Design review of a helical minibinder against a CopG family transcriptional regulator

The binder covers a largely hydrophobic face of the target, a CopG family transcriptional regulator or possibly a single domain of it. This face is built mostly of β-strands, with charged side chains around its rim. The binder is an 81-residue miniprotein that lays three helices against it.

Target sequence: MNRKIGIVGIIVAERNKNAPLVNQILSEHAEIILARMGIPQKETDTGFISLFVEGNTDRIGSLTGKLGMIKGVTVKSLLISEKEKK

Starting binder sequence: QSDAEIFINLLKKQLKILKYLRKNYGIEAGGEEEEVIEIEDEEELEEVEELKKAFKEKGVSLEDMLKALKEMIKKAEEEAQ

This is the structural model for those sequences.
């Protein structure tokens, strides 16, 4: 029932090691990702990704949960509930 | 530049994109004074168009997303202190 929208921020340490799984998880959740912006930090092998998301609690939680289980990946999010209108 | 600062700058780039959308596509602006926000980067302009389409198709409130992003930036800045 409750639709969530918001931002998911992802900091990927050891990017060369972790990026394949991170990208796989993002692909599996493409339907809740409205937009993606990223910045590679080549000197520290760290990636920074920001997502605008929209979806139900279960799907967004799946995304953040799976990403958060990866050693070296930090996930931050801020989500709000949107009431059903129209 | 720390990881926190880099992350905050990424969020601020997203904020610029949302403000550009609000101003240039007339999505529920509150009639406030206009800000001059220019985007000339082709990749950023393509992102703006894709985001406009997604927000419209999904019925996402631009004002709510702006509020959420501003709050996330504020919290990230507080943690960096």
């Amino acid at each position: 029932m409750n639709r969530k929208i918001g931002i998911v921020g992802i900091i990927v340490a050891e990017r060369n090691k972790n990026a394949p799984l991170v990208n796989q998880i993002l692909s599996e959740h493409a339907e809740i990702i409205l937009a993606r912006m990223g910045i590679p930090q080549k000197e520290t092998d760290t990636g920074f990704i920001s997502l605008f998301v929209e979806g139900n609690t279960d799907r967004i939680g799946s995304l953040t949960g799976k990403l958060g289980m990866i050693k070296g990946v930090t996930v931050k999010s801020l989500l709000i509930s949107e009431k059903e209108k129209k | 530049q720390s990881d926190a600062e880099i992350f905050i700058n990424l969020l601020k780039k997203q904020l610029k994109i949302l403000k550009y959308l609000r101003k240039n596509y007339g999505i529920e602006a509150g009639g406030e004074e206009e800000e001059v926000i220019e985007i000339e980067d082709e990749e950023e302009l393509e992102e703006v168009e894709e985001l406009k389409k997604a927000f419209k198709e999904k019925g996402v409130s631009l004002e709510d997303m702006l509020k959420a992003l501003k709050e996330m930036i504020k919290k990230a800045e507080e943690e960096a202190q």

In the starting design, helix 1 lies across target M37, I39, F48 and S50. Helix 2 and the loop after it cover target L34 and reach the charged R3 and E54, while helix 3 runs over target I5, I7, K76, L78 and I80. All three helices meet at target F52.

Every structure and binding outcome here is computed, and none is measured in the lab. Each variant is made from, and compared with, the best design so far, called the template. Mutations always refer to the binder.

Variant 1. S61T yields a binder that is predicted to grip the target far less firmly than the template. Binder S61 sits in the loop between helices 2 and 3 and only grazes target I5 and E82. The variant has no reliable bound arrangement, so its contacts cannot be read. Such light contact does not explain so large a loss, and one possibility is that the loop needs serine to hold its shape. S61 stays.

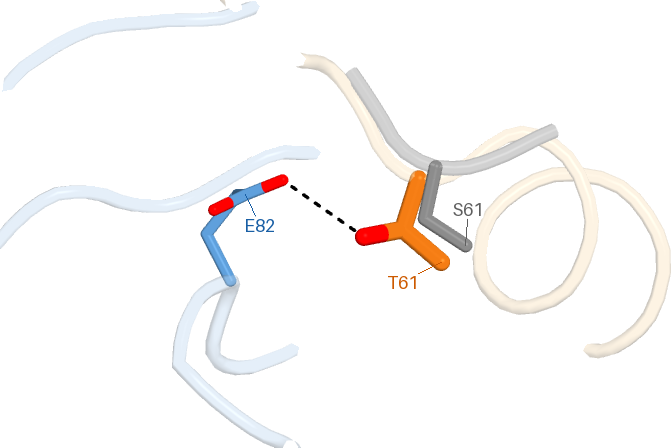
S61T beside target E82, with the old side chain in gray, the new one in orange and target residues in blue. The close-ups each come from a single predicted structure, whose polar contacts are dashed; the discussion ignores those that don't recur across predictions.

Variant 2. With F7S, the predicted interaction with the target is greatly weakened. Binder F7, on helix 1, rests against target G9 and K76, and the serine variant cannot be placed on the target with confidence. Glycine has no side chain, so it leaves room on a strand for a partner's hydrophobic group. A small, polar serine probably leaves that space unfilled. The template keeps F7.

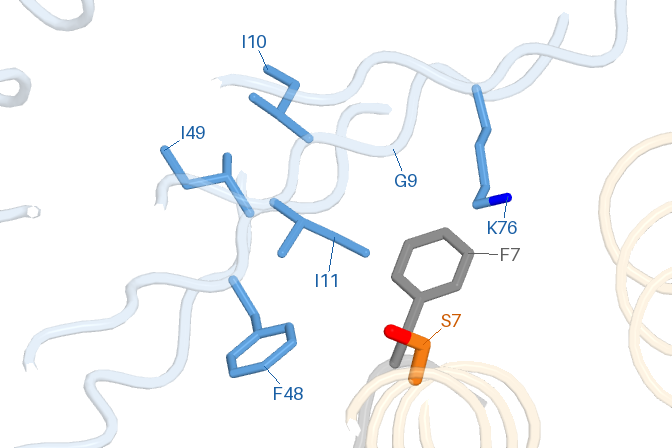
F7S, with the variant laid onto the template's pose, near target G9, I11, F48 and K76.

Variant 3. Set against the template, Q14Y+K58N is expected to bind much more weakly. Binder Q14, on helix 1, lies against target M37, S50 and F52 and hydrogen-bonds to S50. Binder K58, on helix 2, contacts target L34, forms a salt bridge with E54 and makes a backbone hydrogen bond with R3. No dependable complex emerges for the variant. Tyrosine may be too bulky for the glutamine's place, and asparagine is short and uncharged, but the two effects cannot be separated. Neither mutation is kept.

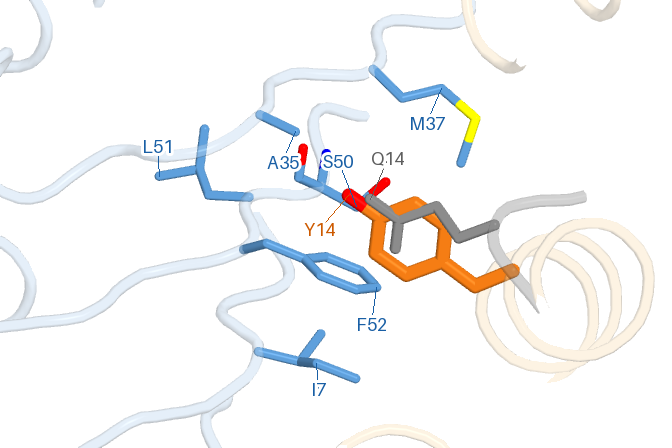
The Q14Y mutation among target M37, S50, L51 and F52.

Variant 4. K13W gives a binder whose modelled grip is far looser than the template's. Binder K13, on helix 1, leans on target M37, and tryptophan keeps that contact while adding I39. Elsewhere, binder A54 loses target L34, and binder G59 loses its backbone hydrogen bond with target R3. The large ring may shift the binder enough to loosen helix 2 and its loop, so an added local contact need not help the whole interface. K13 stays.

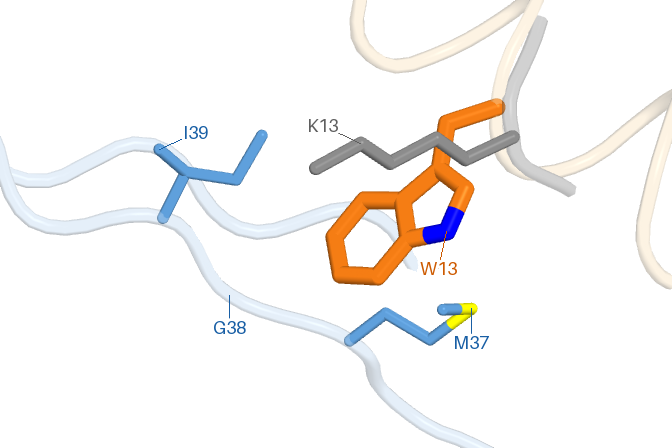
K13W next to target M37, G38 and I39.

Variant 5. In the F55I+S61K variant, the computed interaction is much weaker. Binder F55, on helix 2, covers target L34, while S61 barely reaches the target from the loop. Lysine might seem a good partner for nearby target E82, but there is no trustworthy pose in which to look for that pairing. The loss could come from the smaller side chain at 55, from replacing S61 again, or from both. The template is unchanged.

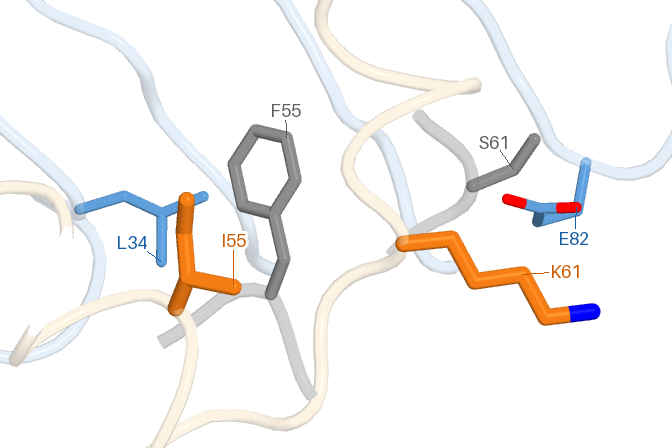
F55I+S61K with target L34 and E82.

Variant 6. The D64E variant is predicted to bind far more weakly than the template. Binder D64, on helix 3, sits against target I80 and E82, despite sharing the negative charge of E82. Glutamate only brushes target I5, I80, S81 and E82. It appears that the extra methylene gives up the close fit without removing the like charge, although this may not account for the full size of the loss. D64 stays.

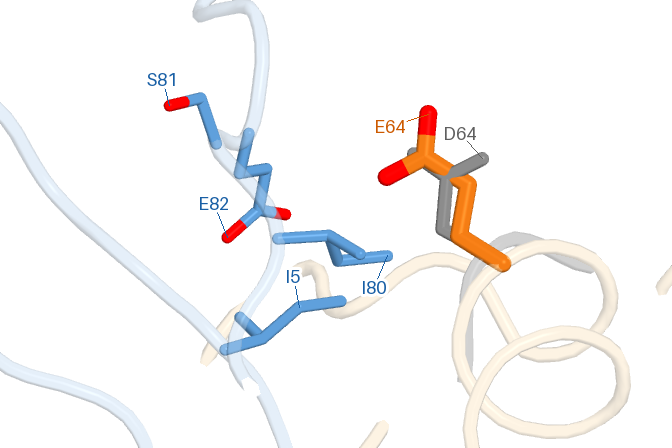
D64E near target I5, I80, S81 and E82.

Variant 7. L18W+S61H produces a binder expected to hold the target much less firmly. In the template, binder L18 on helix 1 meets target F52, and S61 lies at the edge of the interface. The variant's position on the target is uncertain. Tryptophan could crowd the spot where the helices converge on F52, but the simultaneous loop mutation prevents any verdict on it alone. Both mutations are dropped.

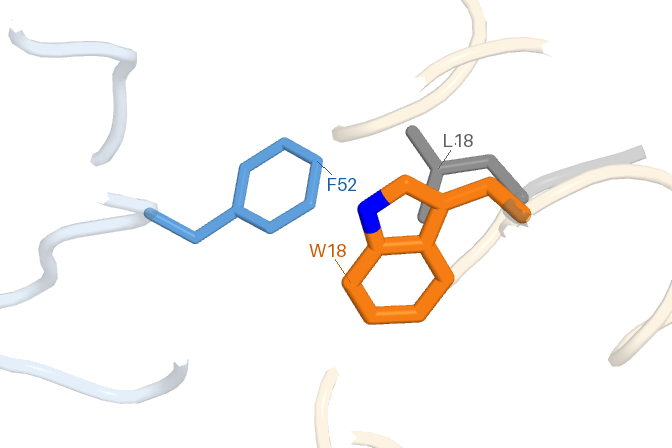
The L18W mutation beside target F52.

Variant 8. For F7L+S61G, the modelled interaction is greatly weakened. The template's F7 contacts target G9 and K76, its S61 grazes target I5 and E82, and the variant settles into no convincing complex. Leucine retains hydrophobic character at 7, whereas glycine makes the loop more flexible. Every variant so far that replaces S61 suffers a large predicted loss, which casts suspicion on S61G without isolating it. Neither mutation is carried forward.

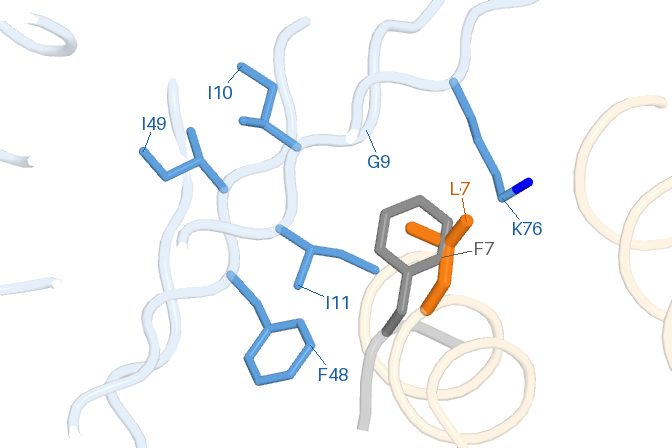
The F7L mutation near target G9, I11, F48 and K76.

Variant 9. Compared with the template, D3Y+Q14K is predicted to bind more weakly. Near the start of helix 1, binder D3 contacts target F48, and tyrosine moves to target I11 instead. Lysine at 14 lies against target S50, L51 and F52 but lacks the glutamine's M37 contact and its hydrogen bond to S50. Binder E47 and L51 pick up target A35, while binder L10, F55 and G59 lose their links to target I49, L34 and R3, respectively. The binder seems to be reseated less favorably, and either mutation could be responsible. The template stands.

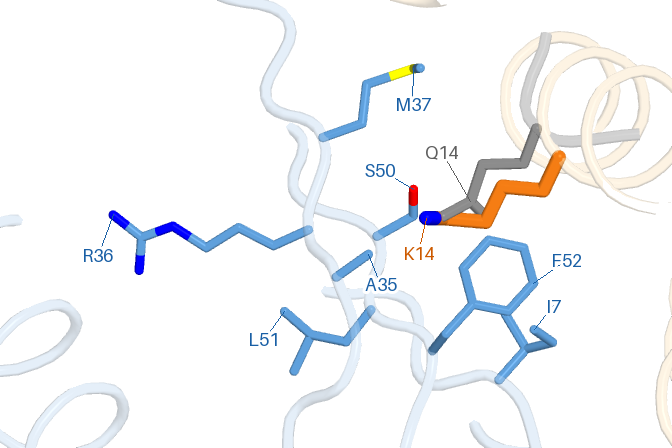
The Q14K mutation among target M37, S50, L51 and F52.

Variant 10. D3K+K58R yields a binder that is predicted to grip the target more firmly than the template. Lysine at 3 contacts target F48, as aspartate does. Arginine at 58 preserves the contact with target L34, the salt bridge with E54 and the backbone hydrogen bond with R3, and it adds a hydrogen bond to the backbone of target E31. Its guanidinium group can serve several acceptors at once, which plausibly suits this polar rim. The added bond is an attractive explanation, but the charge reversal at 3 may also contribute. This variant becomes the template.

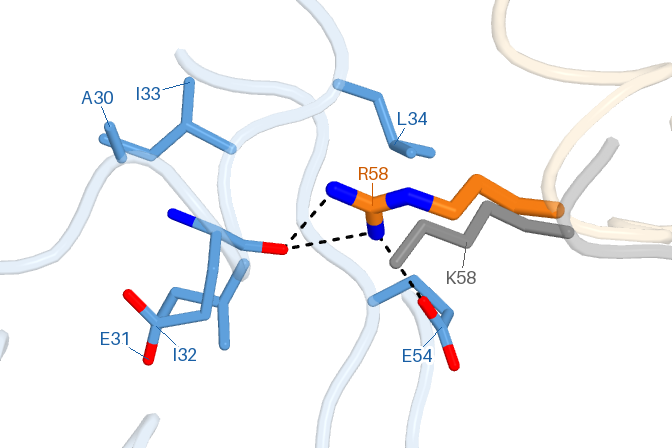
The K58R mutation near target E31, L34 and E54.

Variant 11. With K3D+Q14L, the computed interaction is far weaker than in the new template. Binder K3 contacts target F48 and Q14 hydrogen-bonds to target S50 between M37 and F52, but the variant yields no reliable placement. Aspartate at 3 is compatible with a bound pose in the starting design, so Q14L is the likelier cause, though it is not tested alone. Leucine would match the hydrophobic neighbors yet leave the S50 hydroxyl without its partner. K3 and Q14 stay.

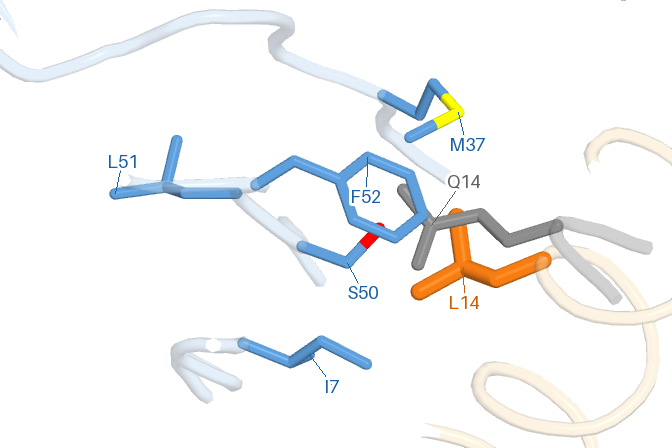
The Q14L mutation among target M37, S50 and F52.

Variant 12. Relative to the template, F7H is expected to bind much more weakly. In this template, binder F7 contacts target G9, I11, F48 and K76, whereas the histidine variant cannot be confidently positioned. Histidine keeps a flat ring but is considerably more polar. Taken with F7S, this suggests that the site needs a hydrophobic side chain and that a ring alone is insufficient. F7H is not kept.

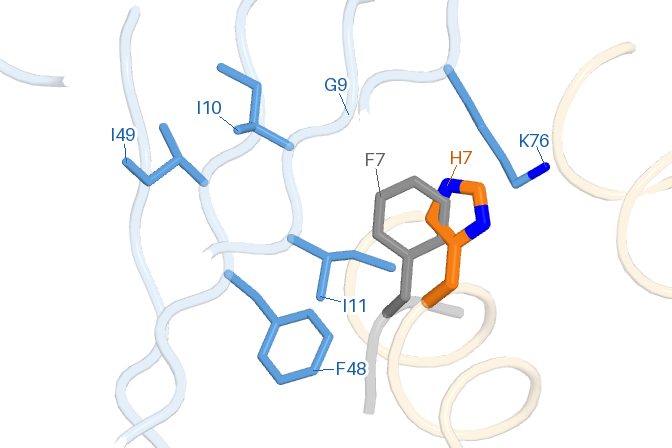
F7H near target G9, I11, F48 and K76.

Variant 13. L51I gives a binder with a firmer modelled grip than the template. On helix 2, both leucine and isoleucine contact target A35 and F52. The difference appears one turn along the helix, where binder F55 now also reaches target F52. Moving the side-chain branch closer to the backbone may let these hydrophobic groups fit together more closely around the target's ring. L51I joins D3K+K58R in the template.

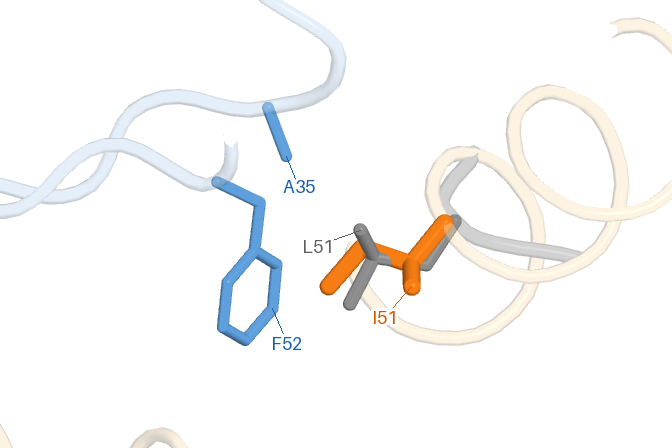
L51I against target A35 and F52.

Variant 14. In the F7L+L21V variant, the predicted interaction is greatly weakened. Binder F7 rests on target G9 and K76, while L21, further along helix 1, has no consistent contact with the target. The variant gives no credible complex to inspect. Any effect of L21V is probably indirect, since valine is smaller and less favorable in a helix, but this pair alone cannot assign the loss. The template is unchanged.

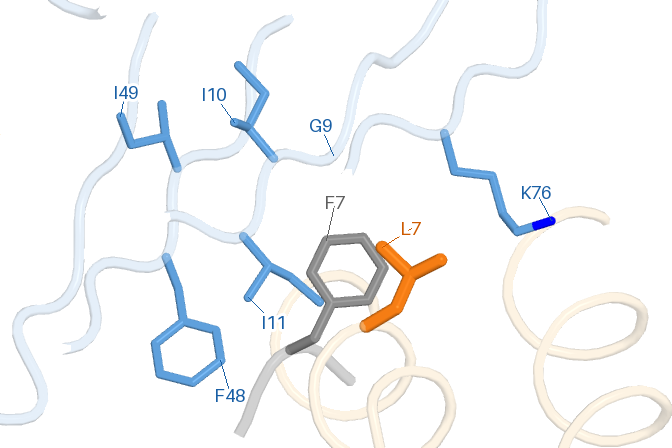
The F7L mutation with target G9, I11, F48 and K76.

Variant 15. The A4L variant and the template are predicted to bind about equally well. Binder A4, on helix 1, makes no steady target contact, and leucine only just reaches target K76. Binder K3 gains target T46, while binder K13 loses target M37 and binder A68 loses target I80. Position 4 seems peripheral enough to accept a larger side chain without profiting from it. A4 stays.

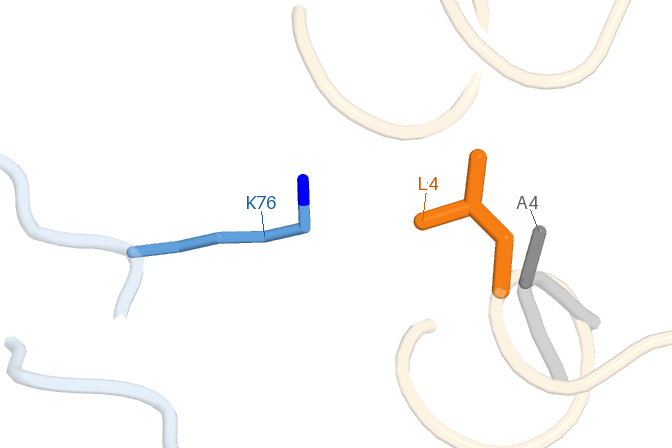
A4L beside target K76.

Variant 16. F7L yields a binder that is expected to grip the target about as firmly as the template. Leucine keeps the contact with target G9 and exchanges K76 for I11. Binder K3 also gains target I11, while binder I6 loses target Q41 and binder L10 loses target I39. A sizeable aliphatic side chain evidently can stand in for the ring. This points to L21V in variant 14, and less directly to S61G on the earlier template of variant 8, as the source of those losses, either alone or in combination with F7L. With no predicted gain, the template keeps F7.

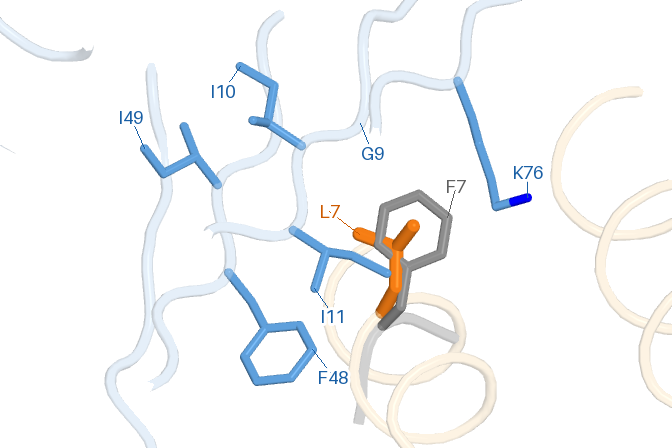
F7L on its own, near target G9, I11, F48 and K76.

The best design overall is variant 13, which carries D3K+L51I+K58R. Its interface is modelled with confidence, and it is predicted to bind more tightly than the starting design.

Final binder sequence: QSKAEIFINLLKKQLKILKYLRKNYGIEAGGEEEEVIEIEDEEELEEVEEIKKAFKERGVSLEDMLKALKEMIKKAEEEAQ

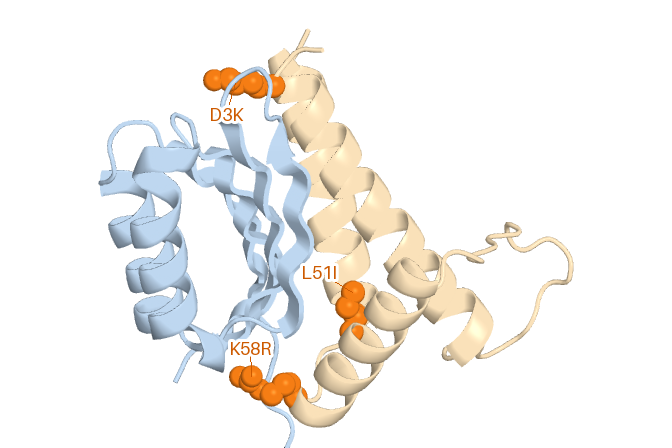
The final complex, with the target in pale blue, the binder in pale orange and the side chains that differ from the start as orange spheres.

The predictions favor a binder that covers the target's strands with closely fitted hydrophobic side chains. Binder L18, I51, F55, M65 and L69 surround target F52, with isoleucine preferred to leucine at 51. Binder L10 spans target M37, I39 and F48, and binder M72 covers target I7 and L78, though neither position is varied here. Position 7, over target G9, calls for a substantial hydrophobic residue such as phenylalanine or leucine.

Among the polar contacts, the predictions favor glutamine at 14 for its hydrogen bond to target S50, although it is only ever replaced alongside another mutation. They also favor arginine at 58, which engages target R3, E31 and E54 and is supported only as a pair with lysine at 3. Serine at 61, which makes a backbone hydrogen bond with target E82 in the final model, is best retained, as is the short aspartate at 64. The changes to avoid are polar residues at 7, tryptophan at 13, glutamate at 64 and, more tentatively, valine at 21. Several of these look conservative or lie at the margin of the interface, yet all come with large predicted losses.